# Side-chain swaps in a nanobody against an Lrp/AsnC family regulator

The target was an Lrp/AsnC family transcriptional regulator from *Streptomyces*.

Target sequence: MIRGYTAVIEDSRAGMLQAFIEIRLLGATDSDEIEGIAESIPEIEESHSIAGTSDALLKLRVRDVKHLQQVINAVRRTGKVEGTKTFIIMNTWTRATARAGTP

Starting nanobody, numbered sequentially: QVQLVESGGGLVQAGGTLKLSCAASGSTLSIYLMAWYRQAPGKQRELVASIITDGSTYYADSVKGRFTISKDNAENTLYLRMNSLKPEDTAVYYCKAVDSDWYKRKSYWGQGTQVTVSS

Computed backbone of the complex, before any changes:
Amino acid sequence: MIRGYTAVIEDSRAGMLQAFIEIRLLGATDSDEIEGIAESIPEIEESHSIAGTSDALLKLRVRDVKHLQQVINAVRRTGKVEGTKTFIIMNTWTRATARAGTP
Amino acid sequence: QVQLVESGGGLVQAGGTLKLSCAASGSTLSIYLMAWYRQAPGKQRELVASIITDGSTYYADSVKGRFTISKDNAENTLYLRMNSLKPEDTAVYYCKAVDSDWYKRKSYWGQGTQVTVSS
């Protein structure tokens, strides 16, 4: 009987600090503006347009708190944001979904 | 807690220059960003330019290369130098100041100054 094997490849960024930056835009709420900010800053991995008093939630990955501050400053230096608020991710739980298997 | 007074608007011919001023007074130490907006008749107010405390600036595409934002920190005065003015720049121009305290959710607006560019 022959069984297949599956290799697990670890993401080299798995040990890094993760955070969200909540932003309010100076201009009109526009997903293109939010995406433009995110594209300009390589540490930002996701942008989420949100409803409410803020315009977006940016998810990022950095080496440490000093690097986090540099990213916050880069978001502010765009001159497009009215304000920022940072949330450091302490832990993440993800629900597993259907898995691919090889017999 | 912060008052903003704009001045320098007026009537100018296309191709002309104007310099807008916005004097800030009151509790200004927590202001992190100042900006110019404009609103033409029947249009939404739009961001024109902004400057933050470290001197970094932003310009809307429609004004890049023609307008210059600057701030005199000693006088707490924001400027907008507008060169090569076009009829489409006609609007009421508003000054805005933004407090650095996220939880105050406080920004301050001036009364506006009219800029009219004749063809």
């Amino acid at each position: 009987m022959i069984r297949g094997y599956t290799a697990v490849i670890e993401d080299s960024r798995a040990g890094m600090l993760q955070a969200f930056i909540e932003i309010r835009l100076l201009g009109a709420t526009d997903s293109d503006e939010i995406e433009g900010i995110a594209e300009s800053i390589p540490e930002i991995e996701e942008s989420h347009s949100i409803a409410g008093t803020s315009d977006a939630l940016l998810k990022l990955r950095v080496r440490d708190v000093k690097h986090l501050q540099q990213v916050i400053n880069a978001v502010r230096r765009t001159g497009k944001v009215e304000g920022t608020k940072t949330f450091i991710i302490m832990n993440t739980w993800t629900r597993a979904t259907a898995r691919a298997g090889t017999p | 807690q912060v008052q903003l007074v704009e001045s320098g608007g007026g009537l100018v011919q296309a191709g002309g220059t104007l310099k807008l001023s916005c004097a800030a007074s009151g509790s200004t130490l927590s202001i992190y960003l100042m900006a110019w907006y404009r609103q033409a008749p029947g249009k939404q107010r739009e961001l024109v330019a902004s400057i933050i405390t470290d001197g970094s600036t932003y310009y809307a595409d429609s004004v890049k290369g023609r307008f210059t934002i600057s701030k005199d920190n000693a006088e707490n005065t924001l400027y907008l130098r507008m060169n090569s003015l076009k009829p489409e720049d006609t609007a009421v121009y508003y000054c805005k100041a933004v407090d650095s305290d996220w939880y105050k959710r406080k920004s301050y607006w001036g009364q506006g100054t009219q800029v009219t560019v004749s063809s």

All structures and effects reported here came from computation, not measurement.

## I52W and D99N

In the nanobody, Ile52 of CDR2 lay against the target's Arg77, while Asp99 of CDR3 had no lasting partner. Swapping both left predicted affinity far below that of the starting design, the first incumbent. The mutant had no reliable pose, and neither swap could be blamed individually.

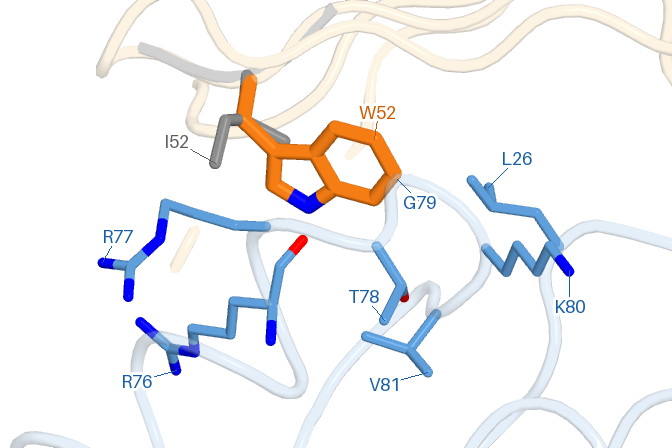
I52W overlaid near target Arg76, Arg77 and Val81, with the old side chain gray, the new one orange and target residues blue. Each close-up shows one of several predicted models, with close polar atoms joined by dashes; the text counts only contacts that most of the models share.

## D54N and Y103L

Asp54 of CDR2 grazed the target's Arg77, and Tyr103 of CDR3 rested on and hydrogen-bonded to target Lys85. Predicted affinity was much lower, with no dependable placement. Losing either a negative charge or a hydroxyl near these basic residues may have contributed.

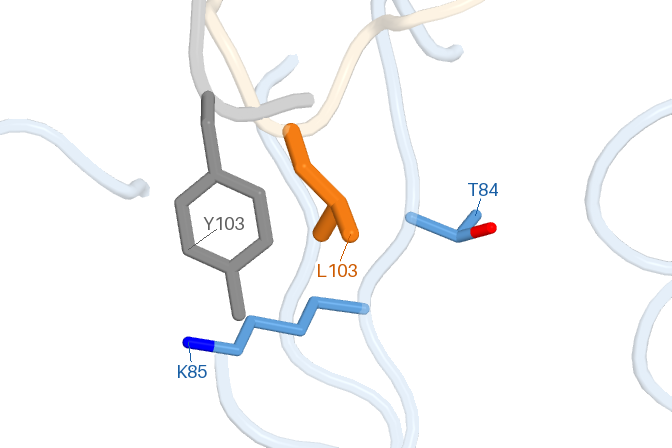
Y103L overlaid beside target Thr84 and Lys85.

## Y32L and S50A

Tyr32 of CDR1 leaned on target Arg76 and hydrogen-bonded to the Val81 backbone, while Ser50 of CDR2 bonded to the target's backbone at Gly79. This mutant had far lower predicted affinity and an uncertain pose, perhaps because both swaps removed hydroxyls.

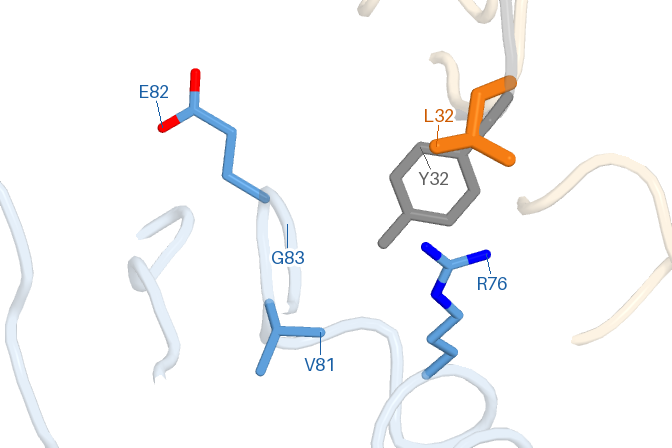
Y32L overlaid near target Arg76, Val81 and Glu82.

## Y58K

Tyr58 of CDR2 covered the target's Gly79 and Lys80. With lysine there, predicted affinity fell steeply and no convincing complex emerged. A flexible, positive side chain probably made a poor substitute for a flat ring beside this basic stretch.

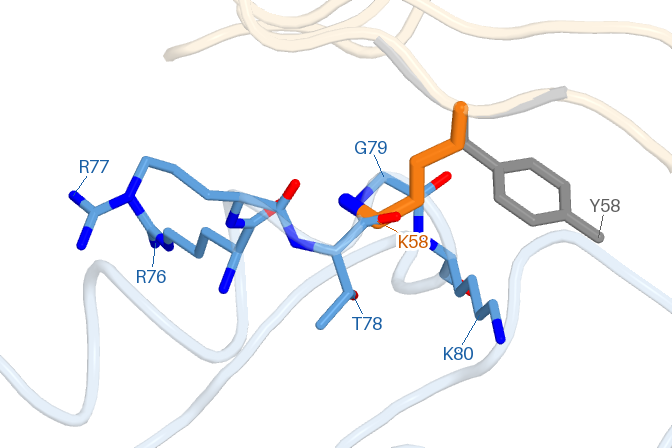
Y58K overlaid beside target Gly79 and Lys80.

## L33R and Y103F

Leu33 of CDR1 made hydrophobic contact with target Leu26, and Tyr103 bonded to target Lys85. The double swap gave much lower predicted affinity and no trustworthy pose. Charge at a nonpolar contact, the missing hydroxyl, or both could have been responsible.

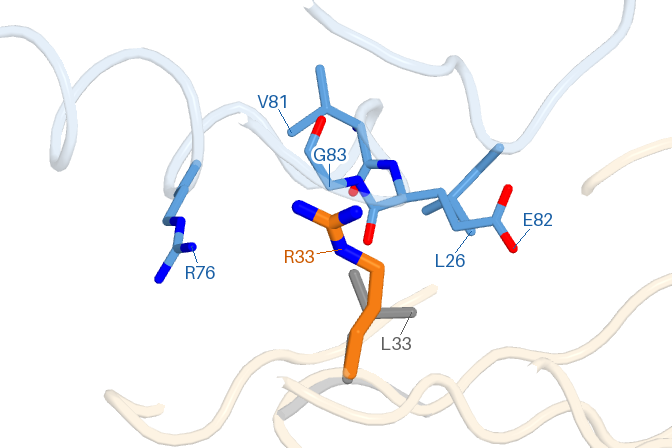
L33R overlaid near target Leu26 and Glu82.

## K96N and W102T

In CDR3, Lys96 formed a salt bridge with target Glu82, and Trp102 spread across target Glu22, Arg24, Gly83, Thr84 and Lys85. Predicted affinity dropped sharply, and the mutant could not be placed reliably. The swaps removed a charge pair and a broad ring together, so their costs were inseparable.

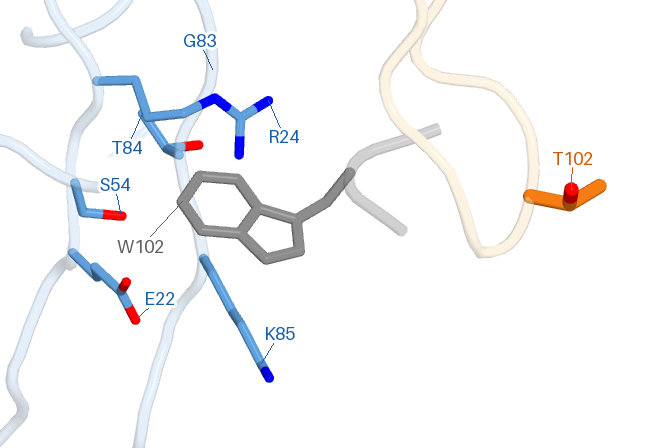
W102T overlaid among target Glu22, Arg24 and Lys85.

## Y103D

Here Tyr103, the CDR3 partner of target Lys85, was swapped alone. Predicted affinity was lower. Aspartate formed a salt bridge with Lys85, but this apparently did not make up for the tyrosine's packing and hydrogen bond.

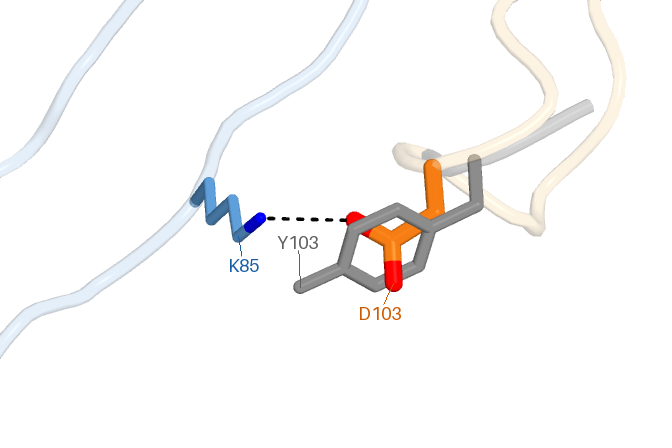
Y103D beside target Lys85.

## L33F and Y58L

This mutant put a ring in place of Leu33, next to target Leu26, and removed the Tyr58 ring from target Gly79 and Lys80. Its predicted affinity was far lower and its pose unresolved. Both swaps were hydrophobic, suggesting that shape mattered at one or both sites.

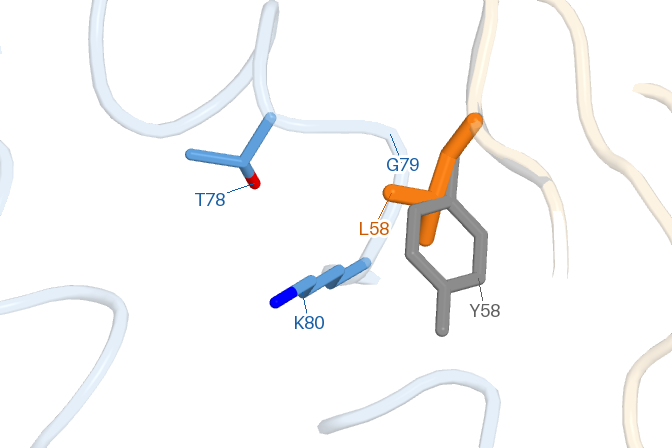
Y58L overlaid near target Thr78, Gly79 and Lys80.

## Y32L and S107L

Tyr32, which contacted target Arg76 and Val81, was swapped alongside Ser107 of CDR3, which only brushed target Glu82. A large fall in predicted affinity followed, without a credible pose. Two mutants sharing Y32L had now fared similarly, implicating that swap without isolating it.

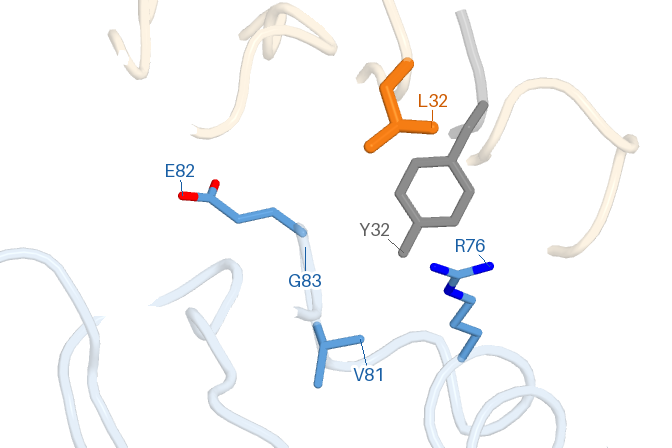
Y32L near target Arg76, Val81 and Glu82.

## I52W and D54E

Both swaps lay in CDR2, where Ile52 rested on target Arg77 and Asp54 scarcely reached it. Predicted affinity was higher, and the mutant became the incumbent.

The pose shifted. Trp52 lay across target Arg76, Val81, Glu82 and Gly83, while Glu54 touched target Asn73 and formed a salt bridge with Arg76. The nanobody's Leu33 moved from target Leu26 to Glu82, its Tyr58 gained contact with target Thr78, and its Trp102 backbone bonded to target Arg24. Hydrogen bonds from nanobody Tyr32 and Tyr37 to the target's backbone were lost.

The broader ring and longer acid plausibly worked together. Since I52W had fared poorly alongside D99N, its value seemed to depend on the accompanying swap.

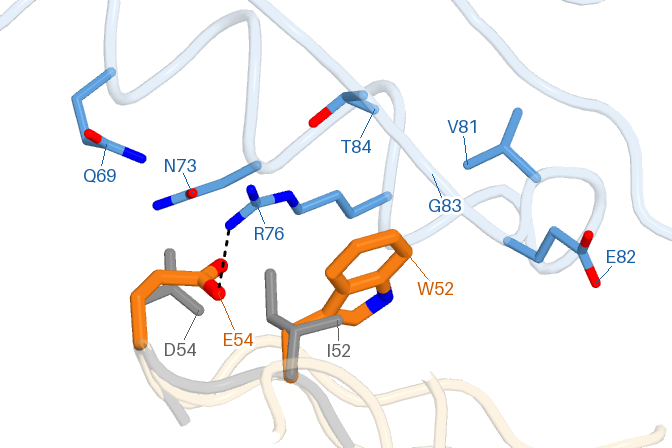
I52W and D54E near target Asn73, Arg76, Val81 and Glu82, with the old binder superimposed.

## E54A and V98N

The incumbent's Glu54 engaged target Asn73 and Arg76, whereas Val98 of CDR3 only skimmed target Glu82. The swaps made predicted affinity much lower. Ala54 hardly reached Arg76, and Asn98 stayed peripheral. Although nanobody Tyr32 and Arg105 gained bonds to Glu82, Arg105 lost its packing on target Thr53. The missing Glu54 salt bridge was the likeliest cause, though V98N may have contributed.

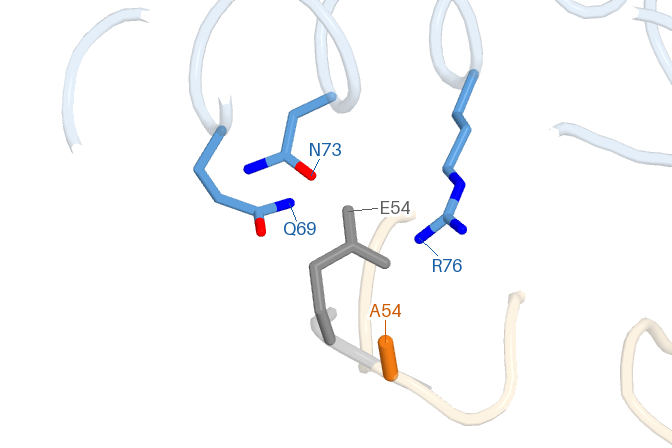
E54A near target Gln69, Asn73 and Arg76.

## W102G

Trp102 still spanned target Glu22, Arg24 and Gly83 through Lys85, with a backbone hydrogen bond to Arg24. Glycine alone sent predicted affinity far lower, leaving no well-defined complex. It presumably emptied a broad contact and loosened CDR3.

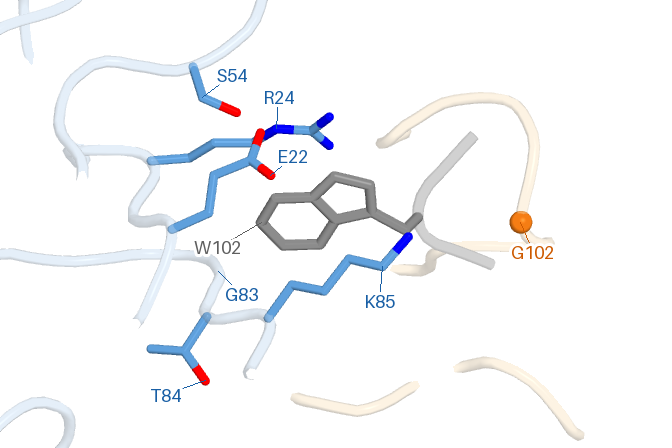
W102G overlaid among target Glu22, Arg24 and Thr84.

## L33I

Leu33 of CDR1 now sat against target Glu82. Its isomer gave much lower predicted affinity and no secure pose. Branching nearer the backbone may have disturbed the fit, but the contacts did not explain so large an effect.

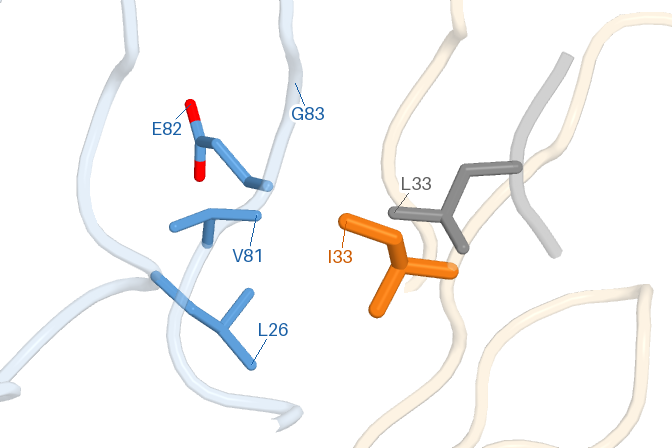
L33I near target Val81, Glu82 and Gly83.

## Y58L

The incumbent's Tyr58 lay over target Thr78 and Gly79. Predicted affinity was far lower with leucine, and the placement was uncertain. Like the lysine mutant, this suggested that a flat ring suited the exposed backbone around glycine.

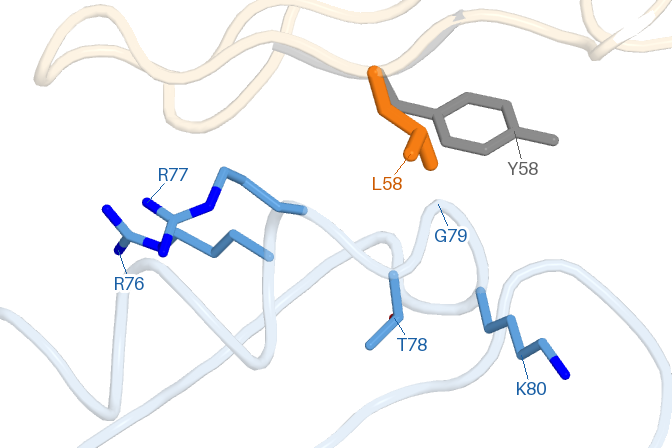
Y58L overlaid beside target Thr78 and Gly79.

## Y103W

Tyr103 of CDR3 retained its hydrogen bond to target Lys85. Tryptophan brought a steep decline in predicted affinity, with no reliable pose. Taken with the aspartate mutant, this implied that neither bulk nor charge reproduced tyrosine's combination of ring and hydroxyl.

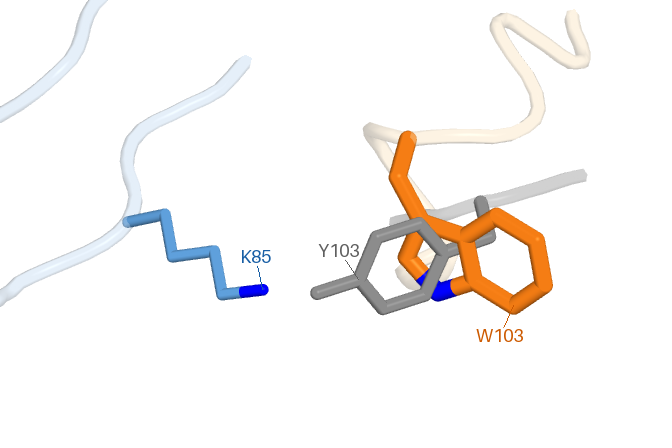
Y103W beside target Lys85.

## T28I

Thr28 of CDR1 had no persistent contact with the target. Isoleucine gave higher predicted affinity, making this mutant the incumbent. Ile28 likewise stayed off the target, and nanobody Arg105 lost its packing on target Thr53, so the contacts left the gain unexplained.

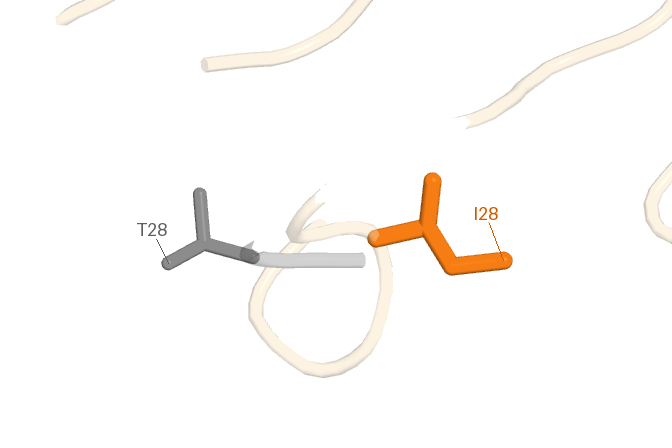
T28I with the old binder superimposed and no target residue close enough to draw.

## W102N

Besides its broad packing and backbone bond to target Arg24, Trp102 now hydrogen-bonded to target Glu22. With asparagine, predicted affinity was again far lower and the pose unresolved. An amide can form hydrogen bonds, but probably could not replace the indole's surface.

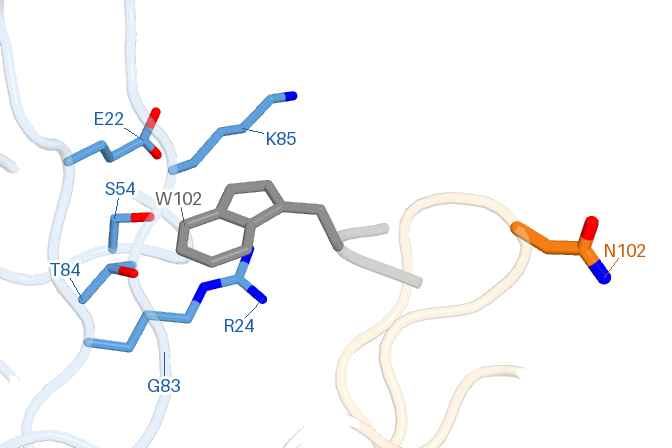
W102N overlaid among target Glu22, Arg24 and Lys85.

## What the target wants from a binder

The best design carried T28I, I52W and D54E. Its predicted affinity was far higher than at the start, and its interface was modelled with moderate confidence.

Final nanobody: QVQLVESGGGLVQAGGTLKLSCAASGSILSIYLMAWYRQAPGKQRELVASIWTEGSTYYADSVKGRFTISKDNAENTLYLRMNSLKPEDTAVYYCKAVDSDWYKRKSYWGQGTQVTVSS

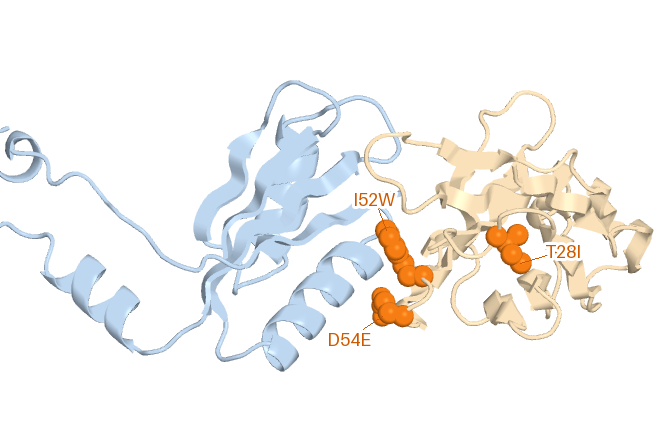
The final complex, with the target pale blue, the binder pale orange and side chains differing from the start as orange spheres.

The predictions favored three aromatic side chains on the nanobody: Trp102 across the target's strands at Glu22, Arg24 and Gly83 through Lys85; Trp52 over target Arg76 and Val81 through Gly83; and Tyr58 on target Thr78 and Gly79. Around them, they favored Glu54, introduced together with Trp52, reaching the target's helical Asn73 and Arg76. Nanobody Lys96 paired with target Glu82, though it was never tested alone, and Leu33 lay against the same residue. Tyr103 was preferred to every replacement despite not being among the main final contacts, and Ile28 helped for no evident structural reason.

The predictions argued against shrinking Trp102, removing the ring at position 58, or exchanging even similar side chains at positions 33 and 103. They also disfavored trading an aromatic contact for a salt bridge alone.